Shaping a Minibinder Against an Acyl Carrier Protein

We begin with a 75-residue minibinder that lays two helices against a largely helical patch of an acyl carrier protein from Mycoplasmatota. Every structure and binding effect here is a prediction, and nothing has been measured.

The target: MDNRKEIILLELKKLSKKKNISLDDNIKEIGIDSLDLAELVFEAEAKFGVELSDEQLAEIKTVKDIISIFSN

The starting design: EEEEEEEEEEALEEEDEEKEERRRILREALEEARRIVEEMVRESGGEPDGDAYEAYMLILFHRLYKAAMREAARQ

Computed backbone of the complex, before any changes:
Amino acid sequence: MDNRKEIILLELKKLSKKKNISLDDNIKEIGIDSLDLAELVFEAEAKFGVELSDEQLAEIKTVKDIISIFSN
Amino acid sequence: EEEEEEEEEEALEEEDEEKEERRRILREALEEARRIVEEMVRESGGEPDGDAYEAYMLILFHRLYKAAMREAARQ
């Protein structure tokens, strides 16, 4: 059961100014600030049992980036 | 089985309220930390780059959030 992508997309939709987000959307451009993003990342880490490095955090720019980090 | 769905919904609602309260408290602490970081950047004579600055702030917020939750879990 692959719930990770669905969960992340749901949370991104709650934070986004756009109704429909796409994988290529830049997170800053869809209205998600750094505090909101940090909370999302922390909760996803706890839920999925992973821990991101500072370098991985710095690489998050698009919706696809964050989904890819948690999917693998 | 339908009762399991109801309990799941209640847990999600309670989690959202806790998240909102934690976010409010954390935001106040981070505003204080933000002031300190801005002063450190000014003292070093550096200029904040847009992308590098945003990445640094994300890393800082994430580290502070984890430290706060780790301390709470220790109780």

The binder's second helix supplies most of the contact, setting Leu58, Phe61, His62 and Tyr65 against a surface that includes the target's Leu35, Ala38, Phe42 and Leu57. Around it, the binder's Lys19, Arg23, Arg63 and Lys66 pair with acidic target side chains. Each round makes swaps in the best binder so far, the incumbent, and is judged against it.

We first try L58Q/F61L/Y65K/K66Y. On the target, the old leucine touches Leu37, Ala38 and Leu57, the phenylalanine Ser34 and Leu35, the tyrosine Glu39 and Phe42, and the lysine Phe42 and Glu51. The modelled interface deteriorates, and no reliable pose emerges. Lost hydrophobic contact and a lost salt bridge are both plausible causes.

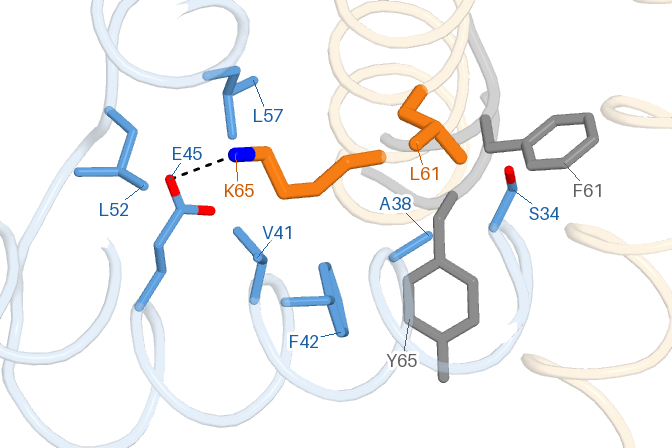
Y65K and F61L near the target's Ser34, Ala38 and Phe42, with old side chains gray, new ones orange and target residues blue. Dashes in these pictures mark polar contacts in a single prediction; some don't hold up in repeat predictions, and the text doesn't count them.

Round two is L58G alone, at the leucine resting against the target's Leu37, Ala38 and Leu57. The swap is predicted to be damaging, leaving the binder's placement uncertain. Glycine probably both empties a hydrophobic spot and loosens the helix.

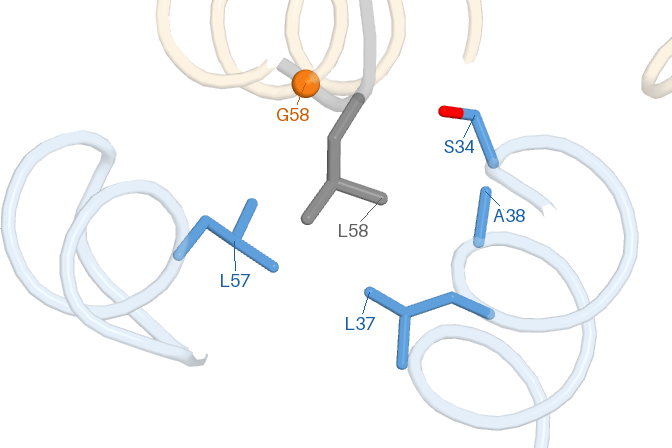
L58G beside the target's Leu37, Ala38 and Leu57.

E54V replaces a glutamate that hydrogen-bonds to the target's Ser34. The predicted effect is neutral, so the incumbent stays. Valine only grazes the target's Leu37 and Ile60 while nearby contacts rearrange, suggesting that the hydrogen bond is dispensable.

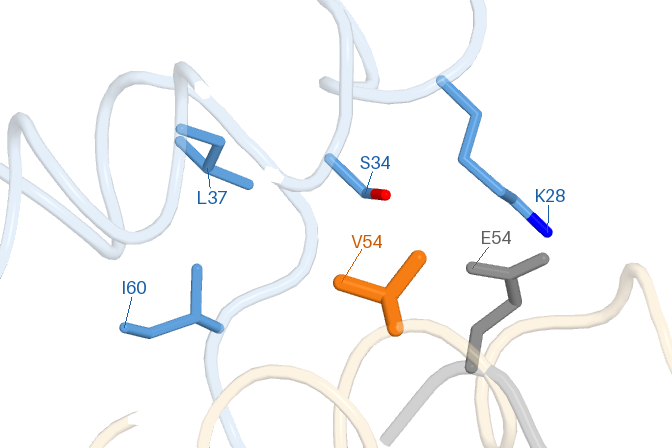
E54V with the target's Lys28, Ser34, Leu37 and Ile60.

In R22N/R63E, the first arginine has no lasting target contact, and the second forms a salt bridge with the target's Asp54. The pair is predicted to be tolerated, without displacing the incumbent. Glu63 now puts a negative charge near that aspartate, so this bridge seems to matter little.

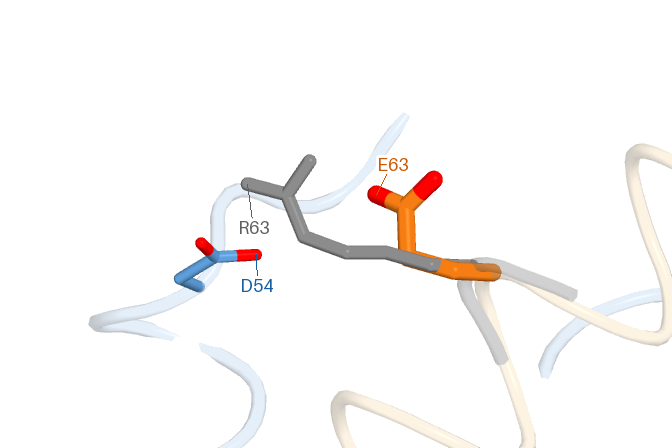
R63E and the target's Asp54.

Next is E13S/H62K/K66T/M69L. The glutamate lies off the interface, the histidine meets the target's Val41, Glu45 and Leu57, the lysine its Phe42 and Glu51, and the methionine its Phe42. This variant scores below the incumbent and has no dependable pose. Threonine cannot keep the lysine's salt bridge, but no single swap can be blamed.

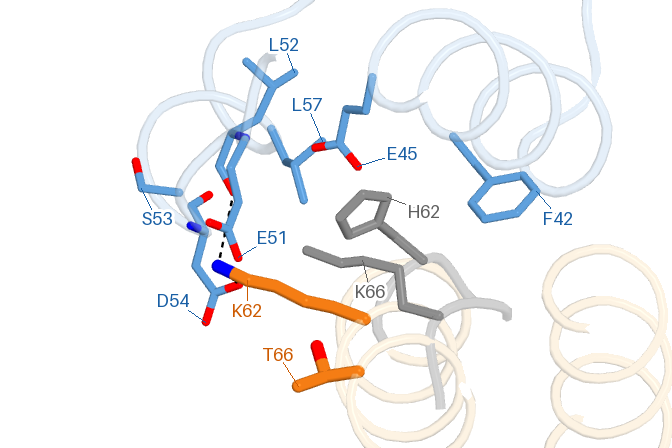
H62K and K66T near the target's Phe42, Glu45, Glu51 and Leu57.

L58I/F61Y/H62F/K66R changes binder residues touching, in order, the target's Ala38 and Leu57, its Ser34 and Leu35, its Val41 and Glu45, and its Phe42 and Glu51. The set is predicted to destabilize the complex, and the pose is unresolved. Though mostly conservative, these swaps alter shape and remove the histidine's hydrogen bond to the target's Glu45, and either could matter.

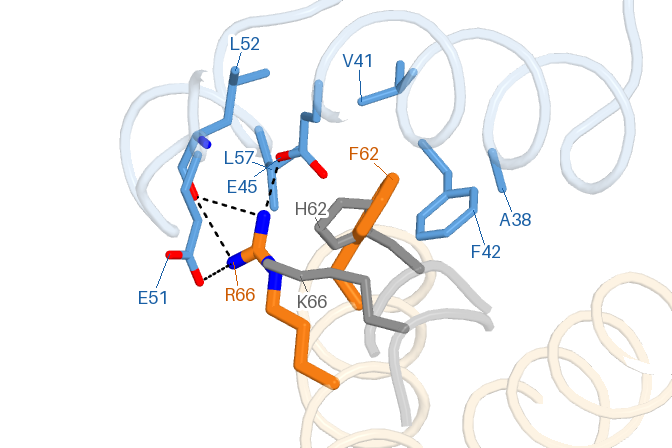
H62F and K66R near the target's Val41, Phe42, Glu45 and Glu51.

Round seven, K66I, isolates the lysine that leans on the target's Phe42 and pairs with its Glu51. The predicted effect is negative, with no trustworthy pose. Every replacement here has been in a losing variant, including the one with arginine, so lysine's particular combination of reach and charge may be what counts.

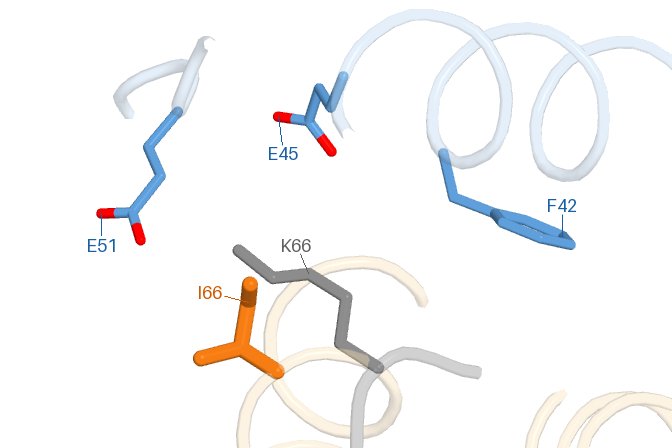
K66I with the target's Phe42, Glu45 and Glu51.

Now take R23K/R27F/K66N/M69I. The binder's Arg23 bridges to the target's Asp36 and Glu39, Arg27 touches its Leu35, and Lys66 and Met69 flank its Phe42. The modelled interface deteriorates, again without a settled pose. Losing Lys66 might be explanation enough, so we learn little about the other swaps.

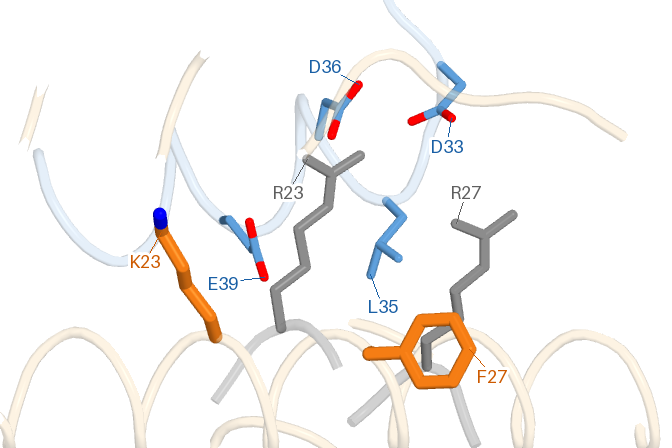
R23K and R27F, overlaid on the incumbent's pose, near the target's Leu35, Asp36 and Glu39.

F61M exchanges the ring that lies against the target's Ser34 and Leu35. The modelled interface improves greatly, and we have a new incumbent. Methionine reaches the target's Ala38 and Phe42 instead. From the binder's first helix, Arg23 and Leu26 gain contact with the target's Leu35, and Leu26 also with its Ala38, though a few second-helix contacts lapse. A slimmer, flexible side chain probably lets both helices settle onto the patch.

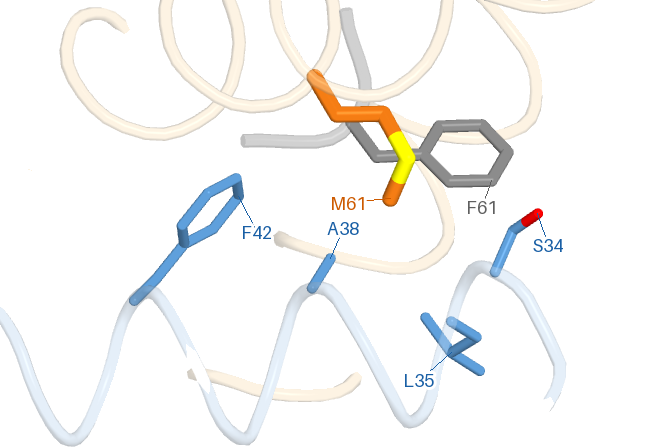
F61M among the target's Ser34, Leu35, Ala38 and Phe42.

Round ten, E9A/P48I/G50D, alters residues in the first helix, the loop and the start of the second helix, none in steady contact with the target. It scores above the incumbent and takes its place. The new residues make no lasting contact either, so the interface does not explain the gain, which may come through the binder's own fold.

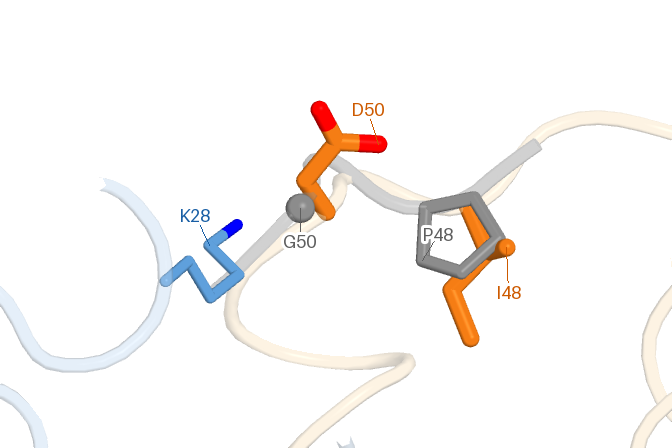
G50D and P48I with the target's Lys28.

Then comes E17R/L30E/M57L/H62K. The binder's Glu17 and Met57 have no regular target partner, Leu30 touches the target's Ser34 and Leu35, and His62 now lies against its Phe42 and Leu57 while hydrogen-bonding to its Glu45. The combination is predicted to be advantageous and is carried forward. Lys62 keeps that packing, forms a salt bridge with the target's Glu45 and hydrogen-bonds to the backbone of its Leu52. The binder's Glu30 and Leu57 make only light contact, and its Arg34 gains a hydrogen bond to the target's Ser34. Lysine's greasy stem and charged tip seem well suited here, but the credit is shared, and H62K also appeared in losing round five, with different companions.

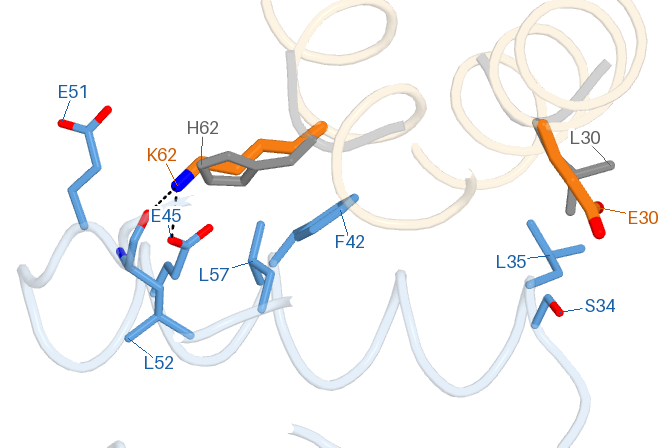
H62K and L30E with the target's Ser34, Leu35, Phe42, Glu45 and Leu52.

In E1S/E54D, the terminal glutamate is clear of the target, while the binder's Glu54 now pairs with the target's Lys28 and hydrogen-bonds to its Ser34. The pair is predicted to stabilize the complex and becomes the incumbent. The shorter aspartate keeps the salt bridge, and the binder's Glu30 takes over the bond to the serine. That arrangement may fit better, though neither swap is tested alone.

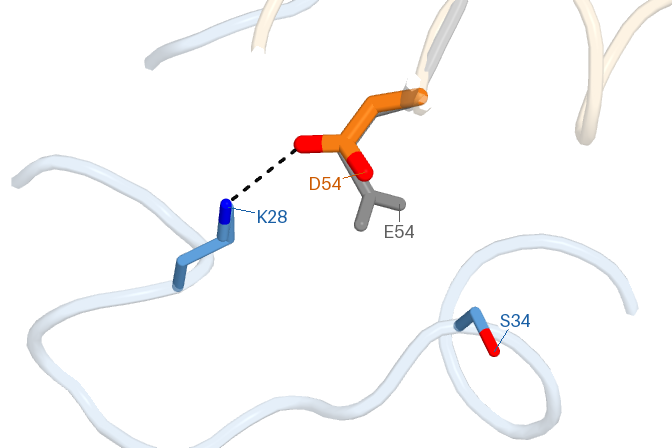
E54D with the target's Lys28 and Ser34.

E21I/R35A changes two first-helix residues with no steady target partner. The variant scores level with the incumbent, which we keep. The replacements also stay clear of the target, probably explaining the indifference.

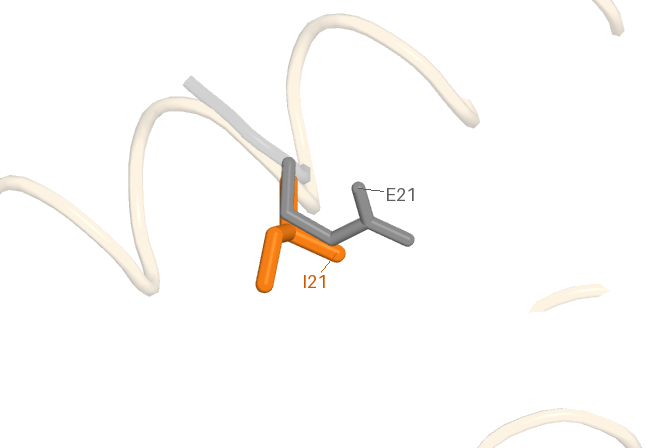
E21I, with no target residue close enough to draw.

Of the residues changed by E6V/R27E/D49S, only the arginine touches the target, at Leu35. The predicted effect is negligible, and the swaps are set aside. Glutamate touches the same leucine, so the contact probably depends on the side chain's carbon stem more than its charge.

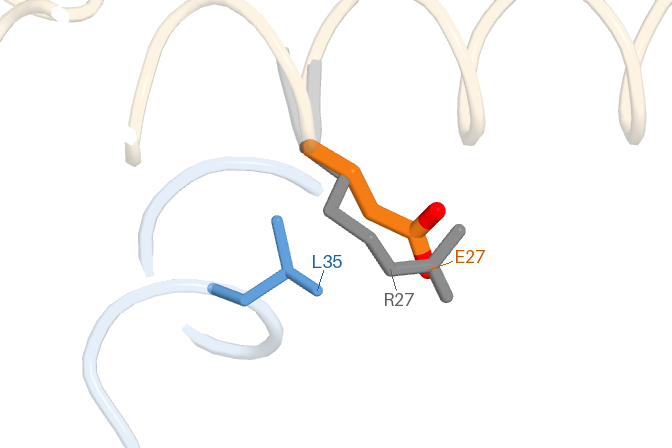
R27E beside the target's Leu35.

E5I/E10A/R74A removes charges near the binder's ends, away from the interface. The modelled interface neither improves nor deteriorates, and the incumbent stands. None of the new side chains engages the target.

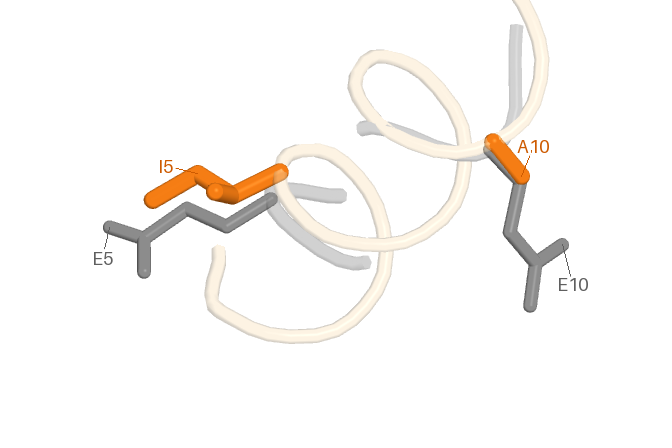
E5I and E10A, with no target residue within drawing range.

Round sixteen is L58V/K62V/R63S/Y65K. The binder's Leu58, Lys62 and Tyr65 surround the target's Phe42, with Lys62 also bonding to its Glu45 and Leu52, and Arg63 pairs with its Asp54. The result scores far below the incumbent. The pose shifts, neither valine reaches the target's Phe42, the polar bonds from positions 62 and 63 vanish, and first-helix contacts with the target's Ser34 and Leu35 drop away. Since reversing the charge at 63 was tolerated earlier, the shortened side chains at 58 and 62 and the lost ring at 65 are likelier causes.

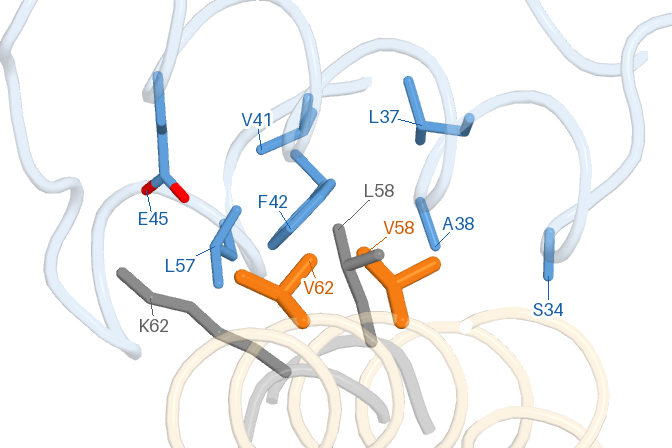
K62V and L58V near the target's Ala38, Phe42, Glu45 and Leu57.

E10A/E31V replaces two glutamates that have no persistent target contact. It is predicted to be tolerated but brings no gain, so it is not kept. Neither replacement finds a target partner.

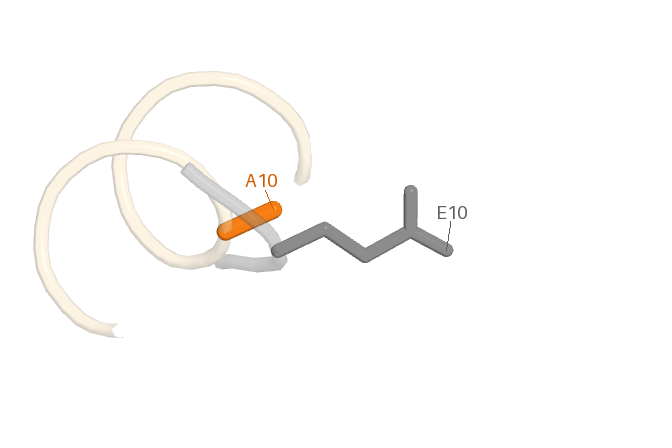
E10A, with no target residue near enough to show.

L26F changes a leucine nestled among the target's Leu35, Ala38, Glu39 and Phe42. The predicted effect is strongly negative. Phenylalanine touches the same residues, but the hydrogen bond from the binder's Glu30 to the target's Ser34 disappears. The ring is probably too bulky for a snug site, although the contacts alone do not account for so large a loss.

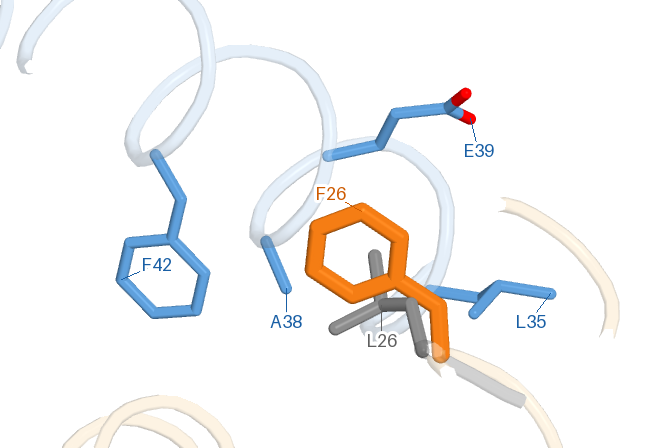
L26F among the target's Leu35, Ala38, Glu39 and Phe42.

The best design is therefore the one from round twelve, carrying E1S/E9A/E17R/L30E/P48I/G50D/E54D/M57L/F61M/H62K. It scores far above the start, and its interface is predicted with confidence.

The final design: SEEEEEEEAEALEEEDREKEERRRILREAEEEARRIVEEMVRESGGEIDDDAYDAYLLILMKRLYKAAMREAARQ

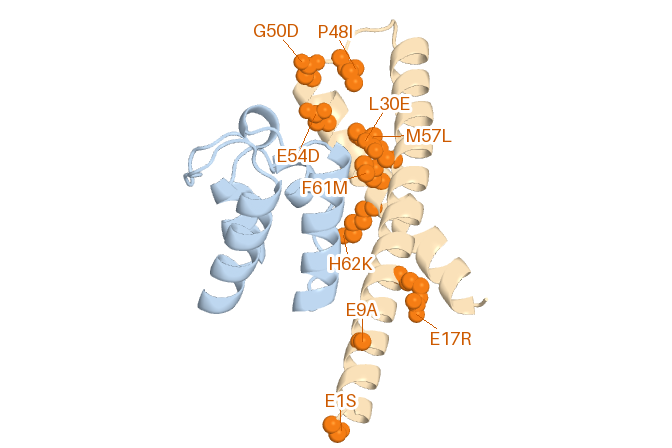
The whole final complex, with the target pale blue, the binder pale orange and side chains that differ from the start as orange spheres.

What, then, does this target want? The predictions favor covering its Leu35, Ala38, Phe42 and Leu57 with medium-sized aliphatic side chains: leucine at binder positions 26 and 58, and methionine at 61. At the rim they favor lysine at 66 facing the target's Glu51 and, on evidence from combined swaps, lysine at 62 facing its Glu45 and aspartate at 54 facing its Lys28. The binder's Arg23, paired with the target's Asp36 and Glu39, and its Tyr65, against the target's Phe42, are retained but never tested alone. Charge at binder positions 27 and 63 appears negotiable, as does much of the outer surface. What the predictions disfavor is phenylalanine at 26 or 61, stripping the side chain from 58, and giving up the lysine at 66.